# Substitutions in an antibody Fv against UPF0235 protein G0Q06_12725

The target is the bacterial UPF0235 protein G0Q06_12725, and the binder is an antibody Fv, with each chain numbered sequentially.

Target sequence: MSRRISVRVIPNAGRDQVVGLHDGVLKIKLQAVPEDGKANKALCELLAKHFGCLKRKVTIVAGEKSRNKVIEVPGEISLL

Starting design: VH: EVQLVESGGGLVQPGGSLRLSCAASGFTISNYFIHWVRQAPGKGLEWVARISLYEGSTNYADSVKGRFTISADTSKNTAYLQMNSLRAEDTAVYYCARSDIYVGGYTFDYWGQGTLVTVSS VL: DIQMTQSPSSLSASVGDRVTITCRASQDFDGFAAWYQQKPGKAPKLLIYSNKLLESGVPSRFSGSGSGTDFTLTISSLQPEDFATYYCQQTGIIPPTFGQGTKVEIK

Structures and outcomes alike are computed, not measured: each effect comes from comparing how a structure prediction model scores the interface before and after a change.

## 1. Heavy-chain Y32N + light-chain I94A

The first candidate changes two residues of the starting design. Heavy-chain Y32, in CDR-H1, has no steady contact with the target, and light-chain I94, in CDR-L3, only grazes target D23. Versus the starting design, Y32N + I94A is predicted to bind better, and it becomes the best design so far. Neither new side chain holds a steady contact. Elsewhere, heavy-chain E55 now rests against target H22, and the backbones of heavy-chain G104 and target G24 hydrogen-bond. The two side chains given up were contributing little, but the contacts do not show which substitution helps.

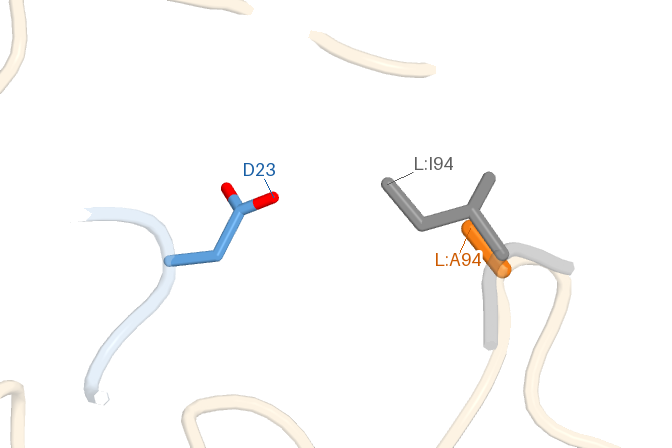
Light-chain I94A near target D23, with the old side chain in gray, the new one in orange and the target's residues in blue. These views use one predicted model apiece and draw its polar contacts as dashes; a bond that most other predictions lack is treated as absent in the text.

## 2. Light-chain K52I

Light-chain K52, in CDR-L2, lies against target A62 and forms a salt bridge with target E64. If the binder undergoes K52I, its complex with the target is predicted to form about as readily, and the best design so far stands. I52 keeps the contact with A62 but cannot pair with E64. Perhaps a greasy side chain beside alanine makes up for the lost charge pair.

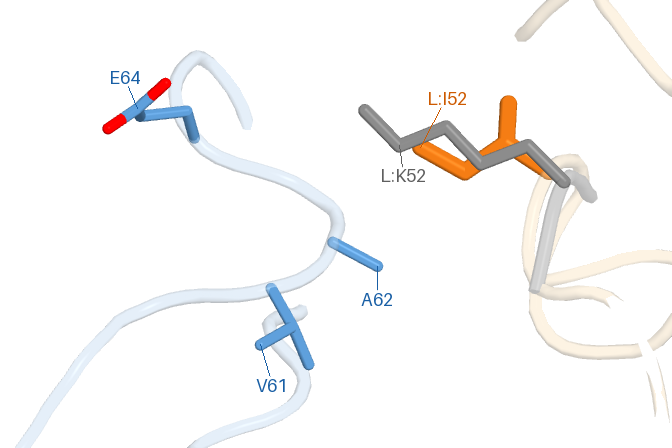
Light-chain K52I beside target V61, A62 and E64.

## 3. Heavy-chain E55Q + light-chain S50D

Heavy-chain E55, in CDR-H2, touches target H22 and its side chain hydrogen-bonds to the backbone of target D23, although its negative charge also sits close to that of D23. Light-chain S50, in CDR-L2, makes only slight contact with target A62 and V70. E55Q + S50D probably impairs binding severely, by this prediction, and the candidate is set aside. The model no longer places the binder reliably, so there are no new contacts to interpret. Removing the like charge at position 55 might have been expected to help, but the pair cannot be separated and the cause stays open.

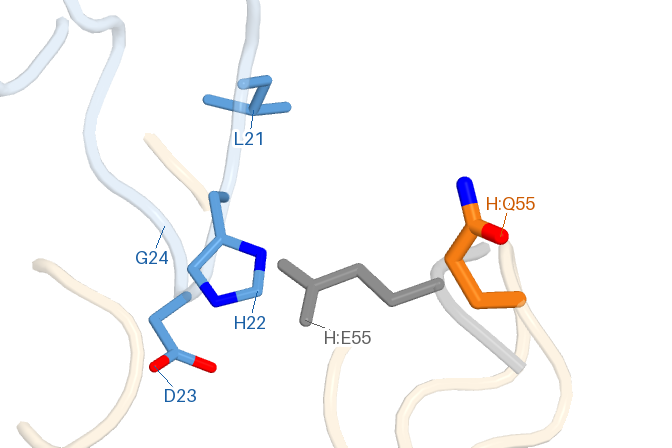
Heavy-chain E55Q, laid onto the earlier design's pose, near target L21, H22, D23 and G24.

## 4. Heavy-chain Y54P + light-chain F32L

Heavy-chain Y54, in CDR-H2, covers target L21 and L80. Light-chain F32, in CDR-L1, lies across target G63, N68, K69 and V70. Versus the best design so far, Y54P + F32L is predicted to bind far worse, and it is not carried forward. Again the model gives no dependable placement. Both substitutions remove an aromatic ring that has several target neighbours, which may be the reason, though the share of each is unknown.

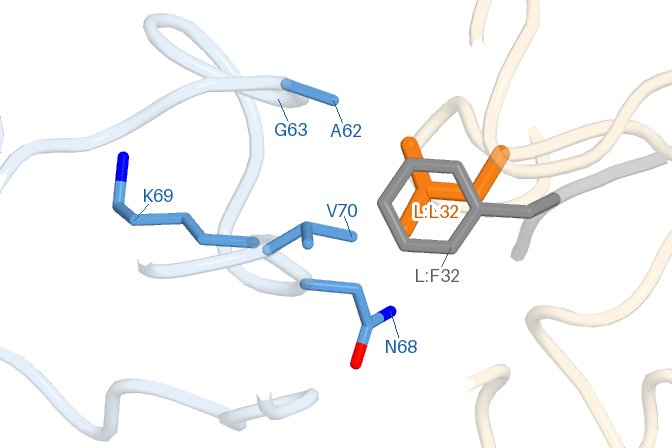
Light-chain F32L near target A62, G63, N68, K69 and V70.

## 5. Light-chain K52R

This candidate returns to light-chain K52, which still touches target A62 and pairs with target E64. If the binder undergoes K52R, its complex with the target is predicted to form less readily, so lysine stays. R52 keeps the salt bridge with E64 and adds a side-chain hydrogen bond to the backbone of target V61, but it loses the contact with A62. With K52I in mind, contact with A62 seems to matter more here than the charge pair.

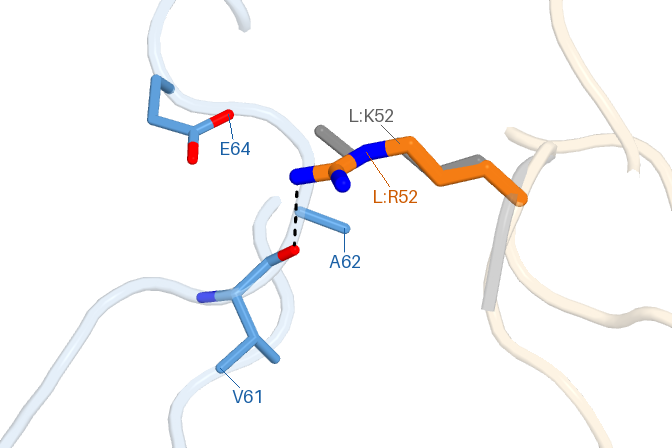
Light-chain K52R beside target V61, A62 and E64.

## 6. Heavy-chain R50Y + light-chain G31S

Heavy-chain R50, in CDR-H2, forms a salt bridge with target D23. Light-chain G31, in CDR-L1, lightly meets target N68. R50Y + G31S probably impairs binding, the model suggests, and the best design so far is unchanged. Y50 only skims D23, while S31 meets N68 as slightly as glycine did. Heavy-chain Y106 gains a hydrogen bond and packing with D23, and the backbone of heavy-chain G105 bonds to that of target G24. Against this, heavy-chain F33 and G104 lose contacts with G24, and light-chain F32 loses G63. A likely reason is that neutral tyrosine cannot replace arginine's charge opposite D23, though G31S is not isolated.

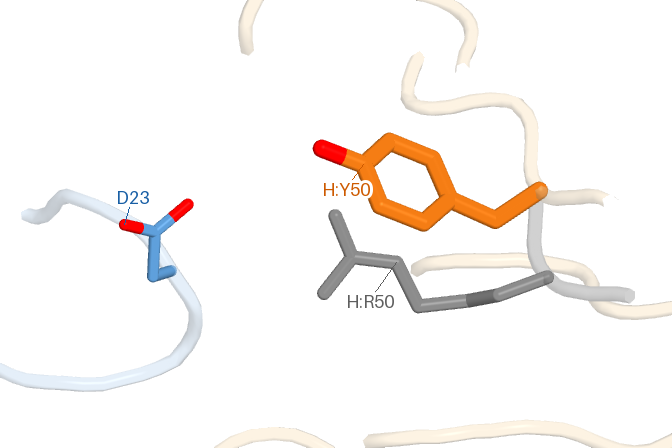
Heavy-chain R50Y facing target D23.

## 7. Heavy-chain G104I

Heavy-chain G104, in CDR-H3, has no side chain to offer, but its backbone hydrogen-bonds to target S6 and to the backbone of target G24. Versus the best design so far, G104I is predicted to bind worse, and glycine is kept. I104 retains the backbone hydrogen bond to S6 and lies against that residue, but the link to G24 is gone. The added bulk probably fits poorly where the loop runs close to the target.

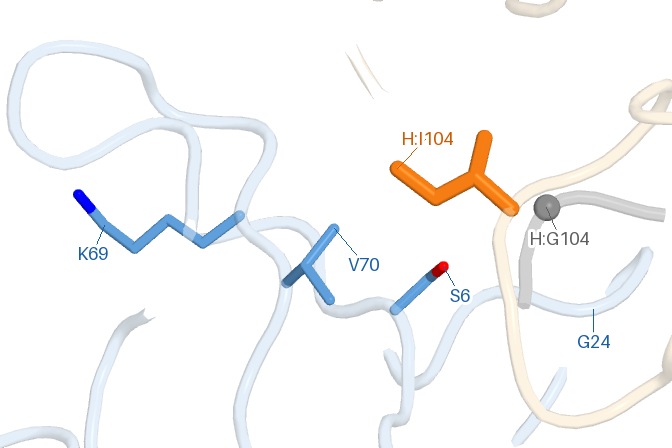
Heavy-chain G104I near target S6, G24, K69 and V70.

## 8. Heavy-chain Y102S

Heavy-chain Y102, in CDR-H3, spreads over target I5, L21, L79 and L80, and its backbone pairs with that of target S6. If the binder undergoes Y102S, its complex with the target is predicted to form far more readily, and this candidate becomes the best design so far. S102 touches target R4 and keeps a backbone hydrogen bond to S6. Neighbouring heavy-chain I101 now reaches I5 and pairs with the backbone of S6, and the side chain of heavy-chain E55 bonds to the backbone of G24, while G104 loses its bond there. The smaller serine may leave room for I101 to settle against the target.

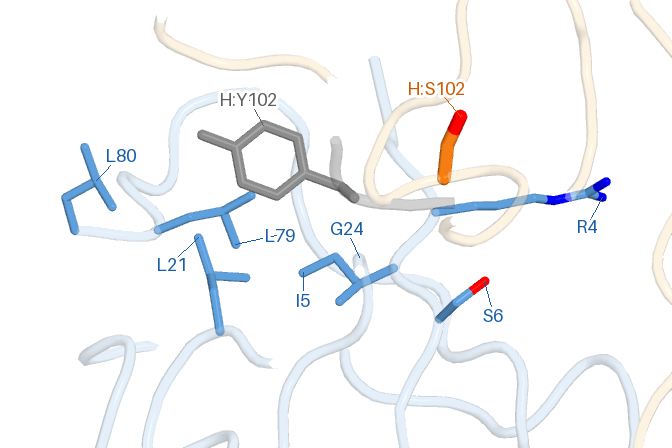
Heavy-chain Y102S near target R4, I5, S6, L21, G24, L79 and L80.

## 9. Heavy-chain G105A

Heavy-chain G105, in CDR-H3, lies at the edge of contact with target D23, G24 and V25. G105A probably makes little difference to binding, according to the model, and the best design so far is retained. A105 still grazes D23 and G24 but no longer V25. One extra methyl group appears to be tolerated in this setting.

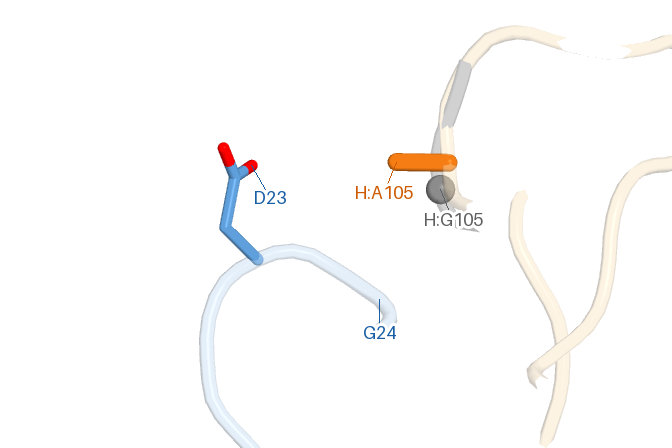
Heavy-chain G105A beside target D23 and G24.

## 10. Heavy-chain F33S

Heavy-chain F33, in CDR-H1, rests its ring on target D23 and G24. Versus the best design so far, F33S is predicted to bind better, and it is carried forward. S33 has no steady contact of its own. Heavy-chain R50 now packs against D23, while S102 loses its backbone hydrogen bond to S6. A plausible reading is that removing a bulky, greasy ring leaves acidic D23 more open to arginine.

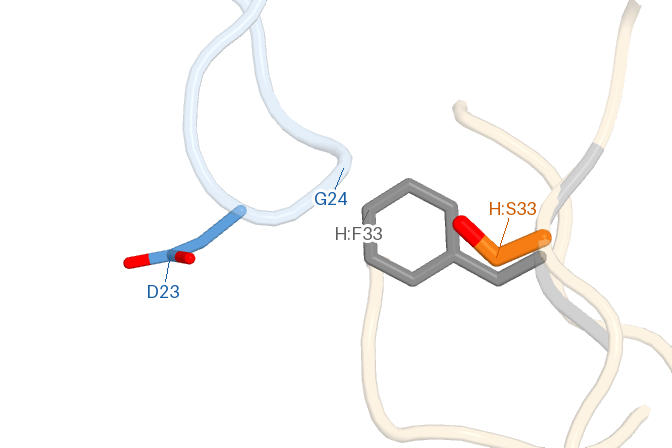
Heavy-chain F33S near target D23 and G24.

## 11. Heavy-chain S102Y

This candidate restores tyrosine at heavy-chain position 102, where S102 now touches only target R4. If the binder undergoes S102Y, its complex with the target is predicted to form less readily, and serine stays. Y102 gains many contacts: R3, with a hydrogen bond, plus I5, S78, L79 and a backbone pairing with S6. Heavy-chain N31 and I101 also reach L80, and E55 packs against D23. Yet I101 loses I5 and its backbone bonds to S6. As with Y102S, the large ring seems to compete with I101 for this surface.

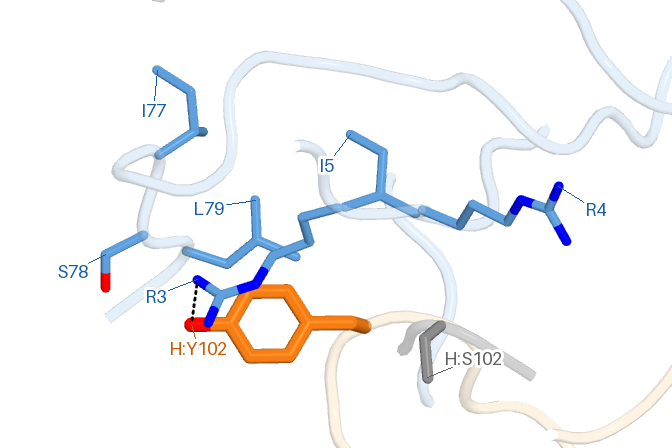
Heavy-chain S102Y near target R3, R4, I5, I77, S78 and L79.

## 12. Heavy-chain Y106W

Heavy-chain Y106, in CDR-H3, makes only passing contact with target D23. Y106W probably makes little difference to binding, by the model's estimate, and the best design so far remains. W106 touches D23 just as lightly, although heavy-chain R50 no longer packs there. With so little contact before or after, the size of this ring appears to matter little.

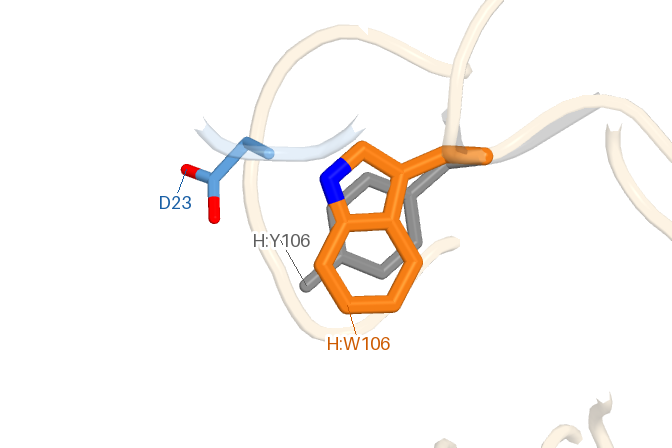
Heavy-chain Y106W near target D23.

## 13. Heavy-chain G105A, with S33 in place

G105A is tried again, now with serine at heavy-chain position 33. G105 still only brushes target D23, G24 and V25. Versus the best design so far, G105A is this time predicted to bind worse, and glycine is kept. A105 packs against G24, and heavy-chain E55 against D23. These are gains, so the contacts do not explain the loss; the effect of this methyl group evidently depends on its surroundings.

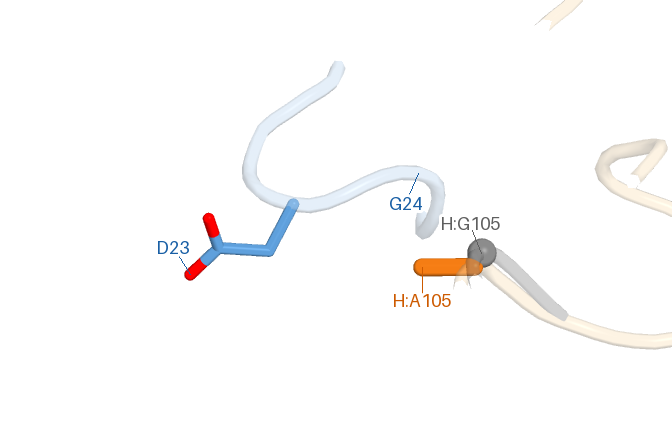
Heavy-chain G105A beside target D23 and G24, in the design carrying S33.

## 14. Heavy-chain I101V

Heavy-chain I101, in CDR-H3, sits among target I5, L21, V25 and L79, and its backbone bonds to S6. If the binder undergoes I101V, its complex with the target is predicted to form about as readily, and isoleucine stays. V101 keeps every one of these contacts except I5. Valine is slightly smaller but just as greasy, which probably suffices among these neighbours.

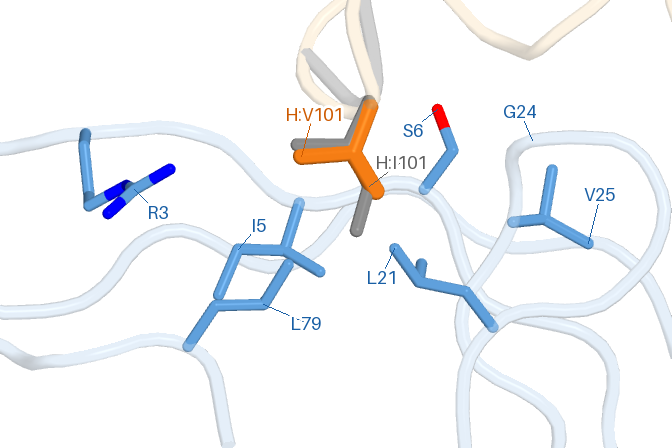
Heavy-chain I101V near target R3, I5, S6, L21, G24, V25 and L79.

## 15. Light-chain F32Y

Light-chain F32 now spans target A62, G63, N68, K69 and V70. F32Y probably impairs binding severely, in the model's view, and phenylalanine is kept. The side chain of Y32 hydrogen-bonds to the backbone of N68 and K69, but it packs only against N68, and light-chain L53 loses V61. The added hydroxyl seems to buy polar contacts at the expense of broad packing.

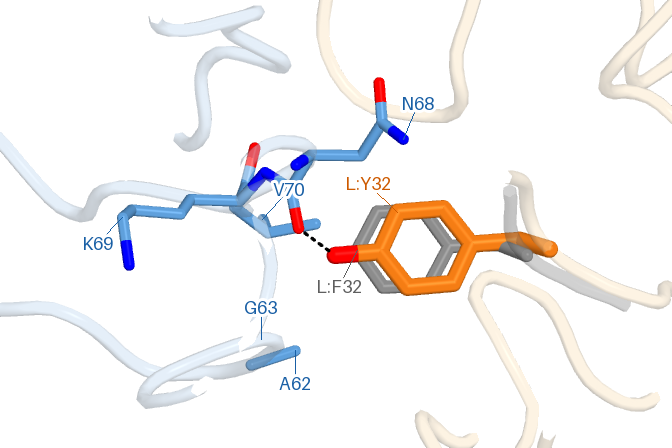
Light-chain F32Y near target A62, G63, N68, K69 and V70.

## 16. Heavy-chain I101H

Heavy-chain I101 again starts among target I5, L21, V25 and L79, with backbone bonds to S6. Versus the best design so far, I101H is predicted to bind far worse, and it is rejected. H101 keeps the S6 bonds, L21 and L79 but loses I5 and V25. New contacts from heavy-chain E55 and G105 to D23, and from S102 to S6, do not compensate, and light-chain F32 loses A62. A polar ring probably suits this greasy patch badly.

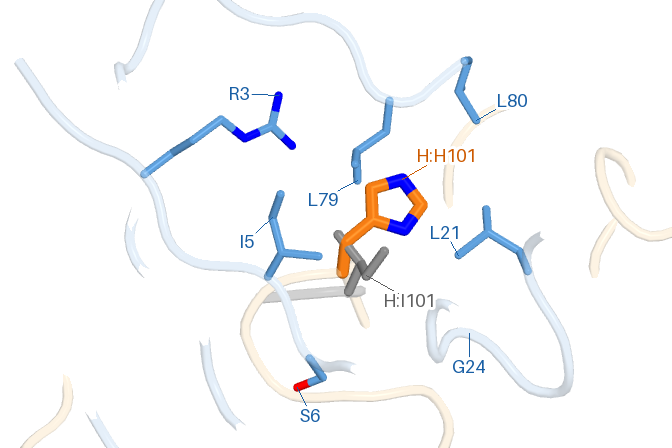
Heavy-chain I101H near target R3, I5, S6, L21, G24, L79 and L80.

## The final design

The overall best is the candidate from section 10, which carries heavy-chain Y32N, F33S and Y102S with light-chain I94A. It is predicted to bind far better than the starting design.

Final design: VH: EVQLVESGGGLVQPGGSLRLSCAASGFTISNNSIHWVRQAPGKGLEWVARISLYEGSTNYADSVKGRFTISADTSKNTAYLQMNSLRAEDTAVYYCARSDISVGGYTFDYWGQGTLVTVSS VL: DIQMTQSPSSLSASVGDRVTITCRASQDFDGFAAWYQQKPGKAPKLLIYSNKLLESGVPSRFSGSGSGTDFTLTISSLQPEDFATYYCQQTGIAPPTFGQGTKVEIK

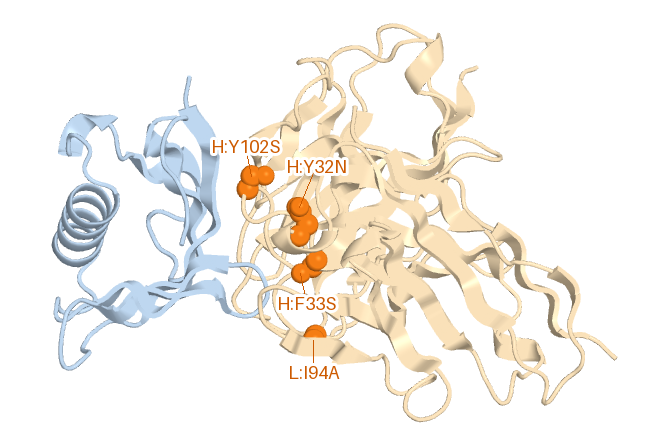
The whole final complex, with the target in pale blue, the binder in pale orange and the side chains that differ from the start as orange spheres.

## What this target wants from a binder

The predictions favor a compact, greasy residue at heavy-chain 101, facing target I5, L21, V25 and L79: isoleucine and valine serve about equally, histidine does not. Beside it, position 102 favors small serine over tyrosine, even though tyrosine makes more contacts. Position 104 favors glycine, and 105 is safest as glycine, since alanine is neutral in one setting and harmful in another.

Around acidic D23, the predictions favor serine over phenylalanine at heavy-chain 33. Arginine at 50 and glutamate at 55 look worth keeping, but each was changed only alongside another residue. The same doubt covers tyrosine at 54, over L21 and L80.

On the light chain, position 32 favors phenylalanine lying flat over A62, G63, N68, K69 and V70; tyrosine is strongly disfavored, and leucine failed only in a pair. Position 52 needs contact with A62, which lysine or isoleucine provides and arginine does not. D30, paired with target R8, and L53, against V61, A62 and V70, also appear to carry the interface, but neither was varied.

Above all, avoid judging a substitution by its number of contacts: bulk at heavy-chain 102 and polarity at light-chain 32 both add bonds while weakening predicted binding.